Minibinder variants against a Chloroflexota PIN domain-containing protein

Target sequence: MLRAFFDSSVLFSAAYSKTGHAHDLVRISAQGDLIIVVSNFVVGEARHNLSDLKVQKLTDLDQILSKASIEIVHVAKEEIIDAAHLIVLKDAPILAAAKAAKVDMLVSLDKKHILGRPELADYIGAAILSPKEAIEHIRGYDKL

Starting binder sequence: MSRRLTNLEQYRERLRRGEPLEAVVEAILALMELRLSHMRDEVRRTGSPEEARKIVEWYARKIRRSLKDLAAILAEQ

Predicted complex (target, then binder):
Amino acid sequence: MLRAFFDSSVLFSAAYSKTGHAHDLVRISAQGDLIIVVSNFVVGEARHNLSDLKVQKLTDLDQILSKASIEIVHVAKEEIIDAAHLIVLKDAPILAAAKAAKVDMLVSLDKKHILGRPELADYIGAAILSPKEAIEHIRGYDKL
Amino acid sequence: MSRRLTNLEQYRERLRRGEPLEAVVEAILALMELRLSHMRDEVRRTGSPEEARKIVEWYARKIRRSLKDLAAILAEQ
Repeated sequence: MLRAFFDSSVLFSAAYSKTGHAHDLVRISAQGDLIIVVSNFVVGEARHNLSDLKVQKLTDLDQILSKASIEIVHVAKEEIIDAAHLIVLKDAPILAAAKAAKVDMLVSLDKKHILGRPELADYIGAAILSPKEAIEHIRGYDKL
Repeated sequence: MSRRLTNLEQYRERLRRGEPLEAVVEAILALMELRLSHMRDEVRRTGSPEEARKIVEWYARKIRRSLKDLAAILAEQ
């Protein structure tokens, strides 16, 4: 079963909207076809940003975390420091966690800092994909 | 390499641990219903017949797997 690390923007998007590709990945995970990998840092950022909204979406995040196939990865400070050589410090925990978890893909919506940078994919040893690209990758994996 | 159990292996383990057959059958049926619901929702949101075909083909393979799992569980009783 494929394992995908979600950055905090993807987890936020999945909780915020049920009609986007990020939430479609949650559906795929809830039916047992994907493991969603997160860190406490990613969950904390998503929870914080959702709590700043005028509408309540924290219940939706809690439902995702309870119903999807979730794995939590822990990453050492040294691994974050190493990742910070390649990416801005605020995103280094995400890159370090994806590498430490040995995921099949890192899923991101960050076109400026994460998407489209092949050196980051080489560093983590995994594809770096948008939610739509991740769905296509998952469906291509078991195509026979 | 992942050693996570397949759905079929999980159903067999639940029966081995003493769960009633009815509960395992209902779990298989519930999973098929969930996949049909997700397929319907995703097809409604696509604007392309080609994308809809890819969605349906993927879900059809998953649902067919669930039917095979159901048949295997019942045959083992």

All structures and binding effects here, however plausible, are computed rather than measured.

1. The predicted effect of binder edits E42R and R45N on target engagement is a large reduction from the baseline, the starting design. The binder's Glu42 forms a salt bridge with target Arg139, while its Arg45 pairs with target Asp24 and hydrogen-bonds to the target backbone at Thr19. The variant has no reliable pose, plausibly because it removes both charge pairs. The baseline stays.

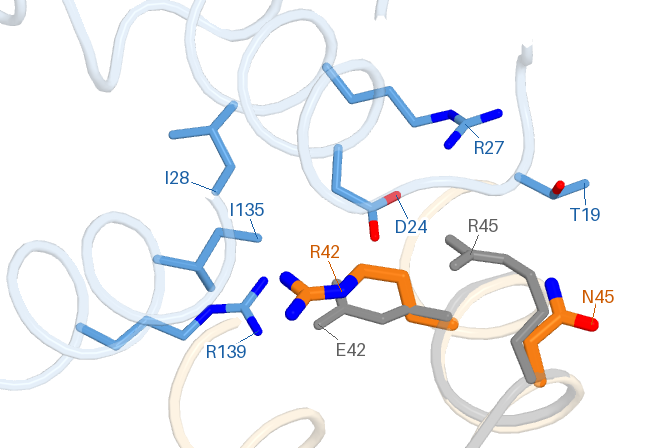
E42R and R45N on the baseline pose near target Thr19, Asp24 and Arg139, with old side chains gray, new ones orange and target residues blue. Throughout, dashed lines are the polar contacts of just the one model drawn; the text goes by what most predictions agree on, which may be fewer bonds.

2. Introduced into the binder, E42Y and R45Q give a far lower predicted affinity. Neutral side chains would relieve the like-charge approaches of binder Glu42 to target Asp24 and binder Arg45 to target Arg27, yet the variant finds no dependable placement. The lost salt bridges probably matter more than that relief. Neither edit is kept.

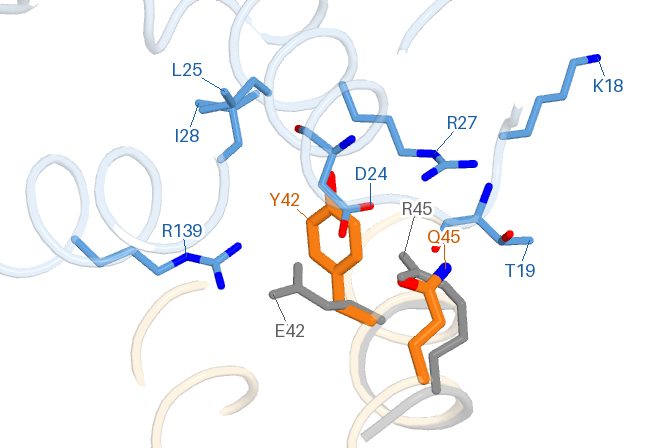
E42Y and R45Q on the baseline pose near target Asp24, Arg27 and Arg139.

3. The set D41E and Y59N is predicted to underperform the baseline. In helix 2, binder Asp41 pairs with target Arg27; in helix 3, binder Tyr59 only grazes target Gln31 and Arg139. Glutamate keeps the charge but lengthens its reach, and asparagine removes a ring. With the pose uncertain, either could be responsible, and both are dropped.

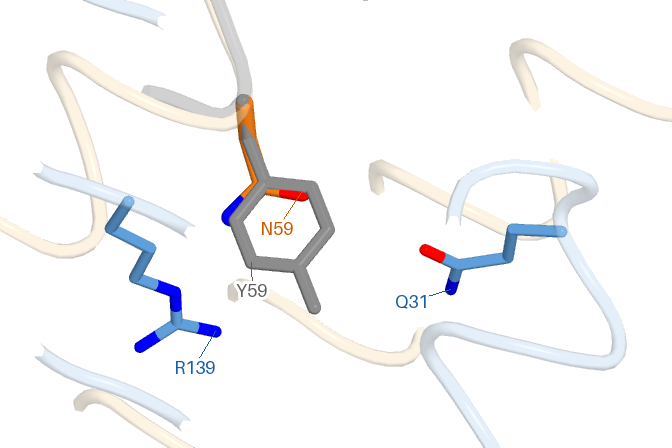
Y59N with target Gln31 and Arg139.

4. The model says R4H and A23D leave binding about as strong as before. In the binder's N-terminal loop, histidine rests against target Ile35 just as arginine does, suggesting that this contact needs no full positive charge. Binder position 23 has no lasting target contact with either side chain. The baseline is unchanged.

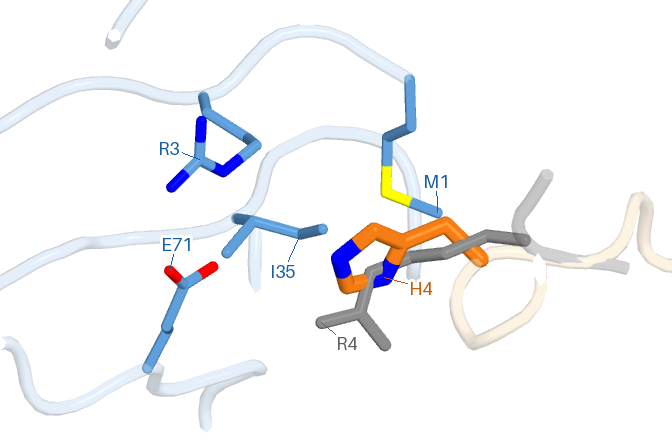
R4H with target Arg3, Ile35 and Glu71.

5. With W58Q and K62R, predicted target engagement falls sharply. The binder's Trp58, in helix 3, lies against target Ile28, Asp33 and Arg139, and its Lys62 forms a salt bridge with that same Asp33. Arginine preserves the charge, so the lost indole surface is the likelier cause, though the variant has no trustworthy pose to confirm this. Both edits are discarded.

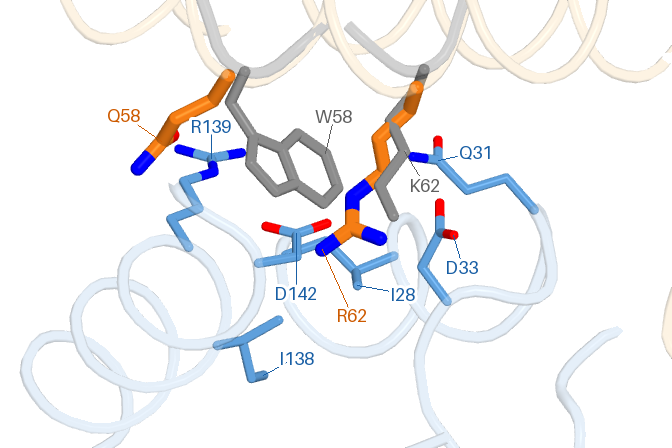
W58Q and K62R on the baseline pose near target Ile28, Asp33 and Arg139.

6. Placed in the binder, E42W and W58Q greatly compromise predicted affinity. Target Arg139 stands to lose both its acidic partner, binder Glu42, and the ring of binder Trp58. A tryptophan at binder position 42 apparently cannot compensate, and no convincing complex emerges. The baseline holds.

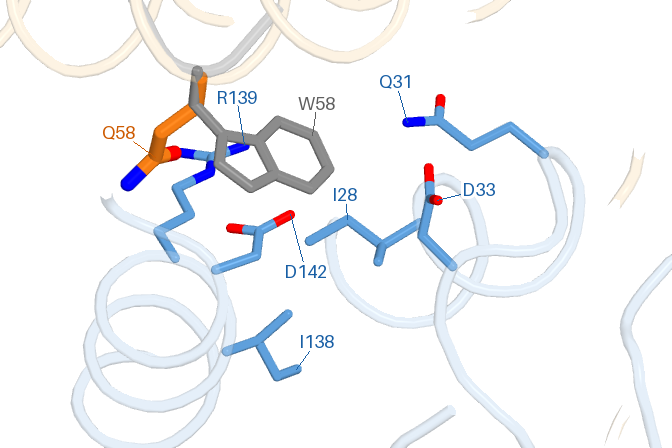
W58Q on the baseline pose near target Ile28, Asp33 and Arg139.

7. The pair W58Y and R61E stands far below the baseline in predicted binding. Tyrosine keeps binder position 58 aromatic but offers less surface than tryptophan. The second edit reverses the charge of binder Arg61, which only brushes target Arg139. The pose is unreliable and the two effects cannot be separated, so the case for the larger ring is only suggestive. Neither is retained.

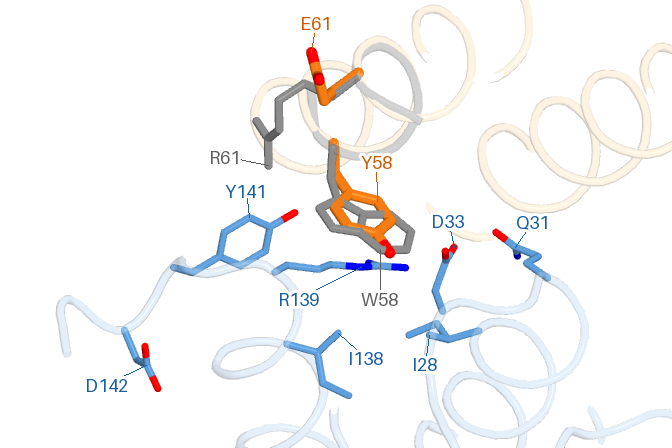
W58Y and R61E with target Ile28, Asp33, Arg139 and Asp142.

8. According to the model, D41M and I55T weaken the interface severely. Methionine cannot reproduce the salt bridge from binder Asp41 to target Arg27. Threonine puts a smaller, polar group in place of binder Ile55, which sits at the fringe of target Arg139. Either could explain the lack of a settled pose, and both are set aside.

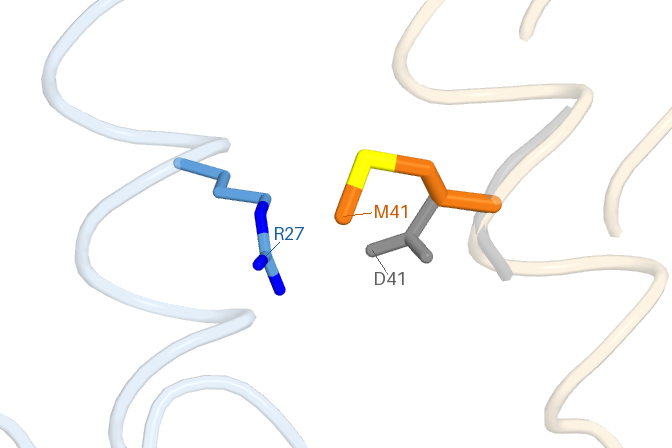
D41M on the baseline pose beside target Arg27.

9. The computed effect of R35H and H38F on target engagement is a large drop. In helix 2, binder Arg35 hydrogen-bonds to the backbone of target Gln31 and pairs with target Asp33. Binder His38 also hydrogen-bonds to target Gln31 and leans on target Arg27. Histidine lacks arginine's reach, and phenylalanine lacks histidine's polar nitrogens, which may be why no credible pose remains. The baseline stays.

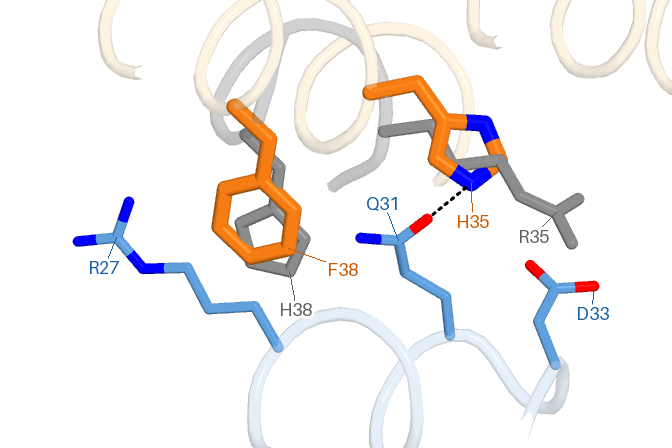
R35H and H38F with target Arg27, Gln31 and Asp33.

10. Introduced together, H38E and R45D lower the predicted affinity. They replace the binder's His38 ring and Arg45 salt bridge with acids near target Arg27, but also near target Asp24. Placement is uncertain; the mixed charge of this target helix probably suits the original mix of acid and base better. The edits are dropped.

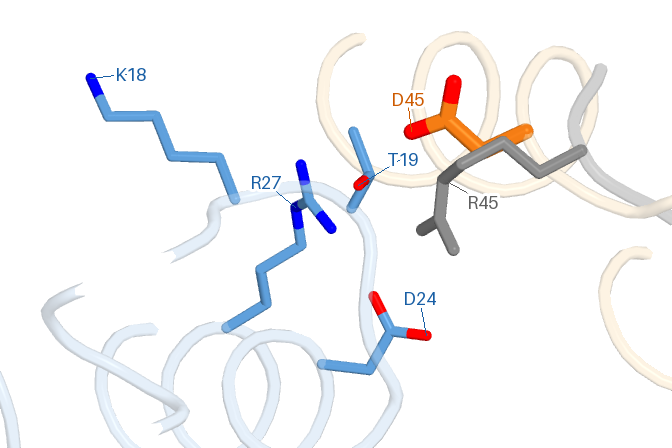
R45D with target Thr19, Asp24 and Arg27.

11. The set E42Q and I55V underperforms the baseline in the prediction. Glutamine keeps the shape of binder Glu42 but not the charge that pairs with target Arg139, and valine trims binder Ile55 by one carbon. The pose is again doubtful. The result fits a need for that salt bridge without isolating it, and neither edit carries forward.

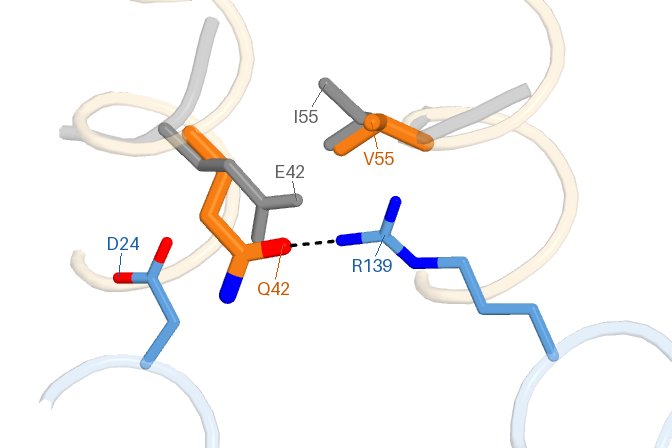
E42Q and I55V with target Asp24 and Arg139.

12. The model says Y59L and K62Y greatly weaken the interface. Tyrosine cannot supply the positive charge that binder Lys62 offers target Asp33, and leucine removes the ring at binder position 59, which has only marginal target contact. No well-defined complex is found, leaving each edit's share unknown. The baseline holds.

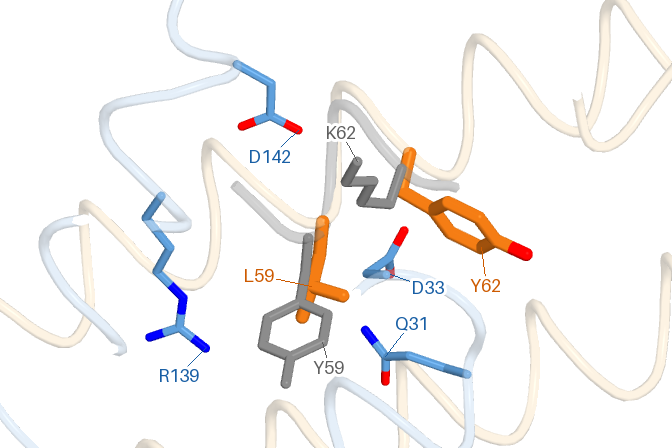
Y59L and K62Y on the baseline pose near target Gln31, Asp33 and Arg139.

13. With R4Y and Y11F, predicted target engagement improves. Binder Tyr4 keeps the contact with target Ile35, adds packing against target Arg3, and hydrogen-bonds to target Arg3 and Glu71. Binder position 11 stays off the interface, so Tyr4 is the likelier contributor. Elsewhere, binder Asn7 and Arg61 gain hydrogen bonds to the target backbone at Gln31 and Arg139, respectively. Binder Leu34 eases away from target Gln31, and binder Glu51 nears the like-charged target Glu136. This variant becomes the baseline.

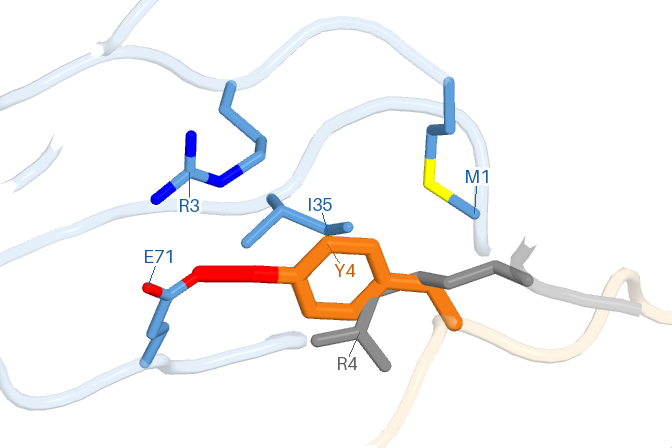
R4Y with target Arg3, Ile35 and Glu71.

14. Added to the binder, M1W and I55L roughly conserve predicted affinity. Binder Trp1 makes no lasting contact, whereas the methionine skims target Glu71. Binder Leu55 and Lys54 gain backbone hydrogen bonds to target Tyr141, and binder Tyr59 bonds to target Gln31. However, binder Asp41 loses its salt bridge to target Arg27, and binder Arg61 its backbone bond. The changes seem to cancel, and the baseline stays.

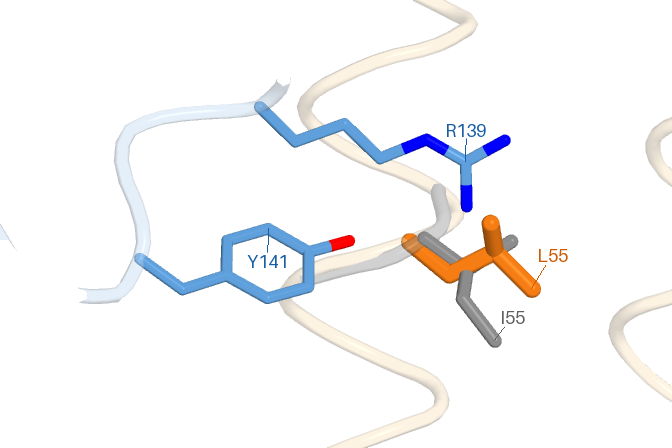
I55L with target Arg139 and Tyr141.

15. The pair Y4I and L34A is predicted to outperform the baseline. Binder Ile4 gives up the tyrosine's hydrogen bonds and instead nestles against target Ile35 and Ser69, so those bonds appear dispensable and nonpolar packing sufficient. Binder position 34 only skims target Gln31, as leucine or alanine. Neither edit can be credited alone, and both enter the baseline.

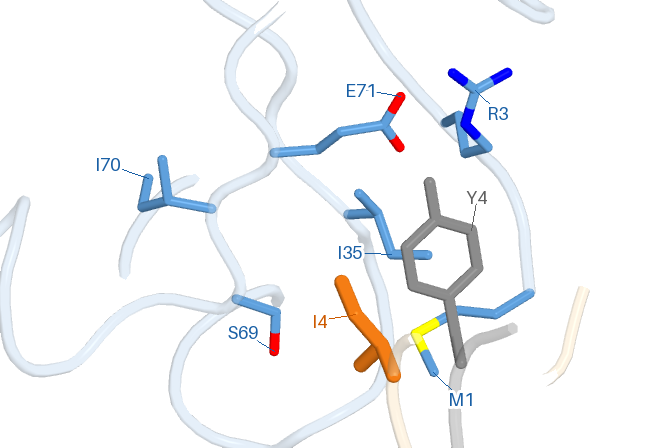
Y4I with target Arg3, Ile35, Ser69 and Glu71.

16. In the model, W58Y and K62Y sharply weaken the interface. In this baseline, binder Trp58 spans target Asp33, Ile138, Arg139 and Asp142, and binder Lys62 pairs with both of those aspartates. A smaller ring and a lost charge plausibly undermine the same acidic patch, and the variant cannot be placed reliably. Both edits are discarded.

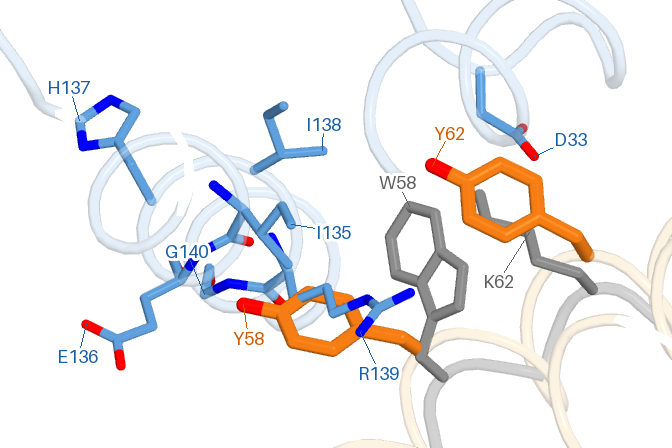
W58Y and K62Y on the baseline pose near target Asp33, Ile138 and Arg139.

17. The predicted effect of R16K and I55F on target engagement is a steep decline. Binder Arg16, in helix 1, has no persistent target contact, and binder Ile55 only grazes target Arg139, so the contacts do not explain the loss of a dependable pose. A rigid ring may fit poorly where leucine is tolerated. The baseline holds.

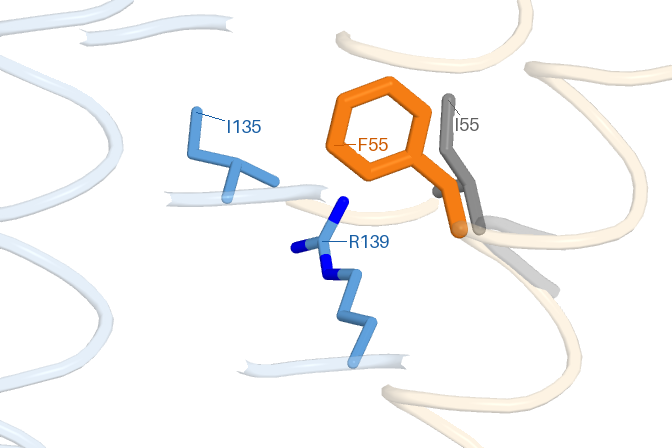
I55F on the baseline pose near target Ile135 and Arg139.

18. Introduced into the binder, M1K and Y59F give a much higher predicted affinity. Binder Lys1 has no stable contact, and binder Phe59 touches target Gln31 and Arg139 as lightly as the tyrosine does. The gain appears at binder His38, which now hydrogen-bonds to target Asp24 and fits against target Asp24 and Ile28. Removing the hydroxyl may let the helices settle closer, but this is an inference and neither edit is tested alone. Both are kept.

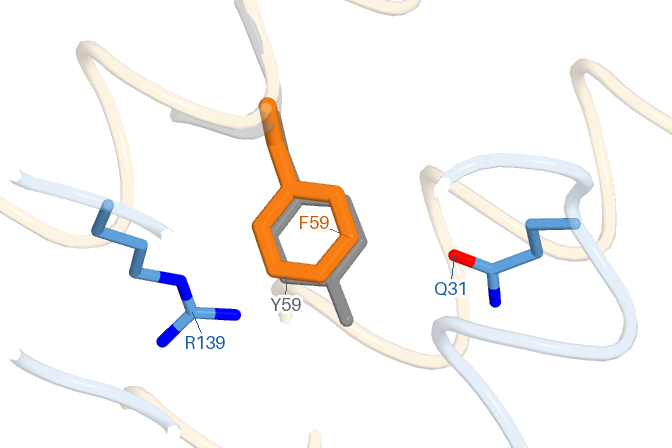
Y59F with target Gln31 and Arg139.

Variant 18 is the best design overall. It carries M1K, R4I, Y11F, L34A and Y59F, and is predicted to bind far better than the start, with a confidently modelled interface.

Final binder sequence: KSRILTNLEQFRERLRRGEPLEAVVEAILALMEARLSHMRDEVRRTGSPEEARKIVEWFARKIRRSLKDLAAILAEQ

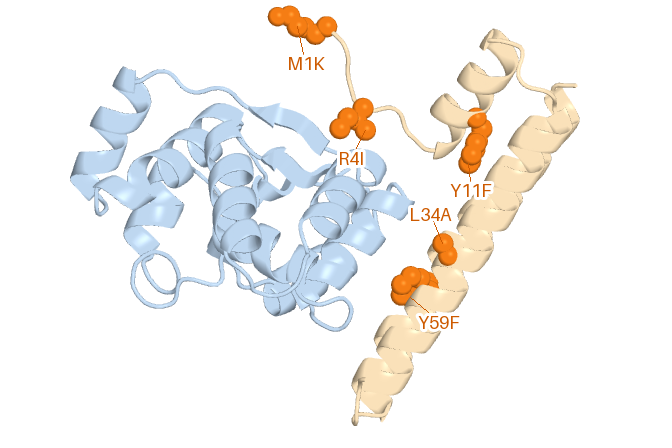
The final complex, with the target pale blue, the binder pale orange and side chains that differ from the start as orange spheres.

Against this target, the predictions favor a binder that matches alternating charges. Binder Arg35 and Lys62 meet target Asp33, binder Arg45 meets target Asp24, and binder Asp41 and Glu42 meet target Arg27 and Arg139, respectively. Binder position 38 suits a polar ring such as histidine, bonding to target Asp24 and Gln31. Binder position 58 suits tryptophan's broad face across target Ile28, Asp33 and Arg139. Target Gln31 also takes backbone hydrogen bonds from binder Asn7 and Arg35, and packing from binder Leu31.

At the edges, the predictions favor isoleucine at binder position 4 against target Ile35, isoleucine or leucine at 55, and phenylalanine at 59. They argue against neutralizing or reversing the paired charges, shrinking binder Trp58, or removing the ring at binder position 59. Because the edits come in pairs, each single-position preference remains an inference.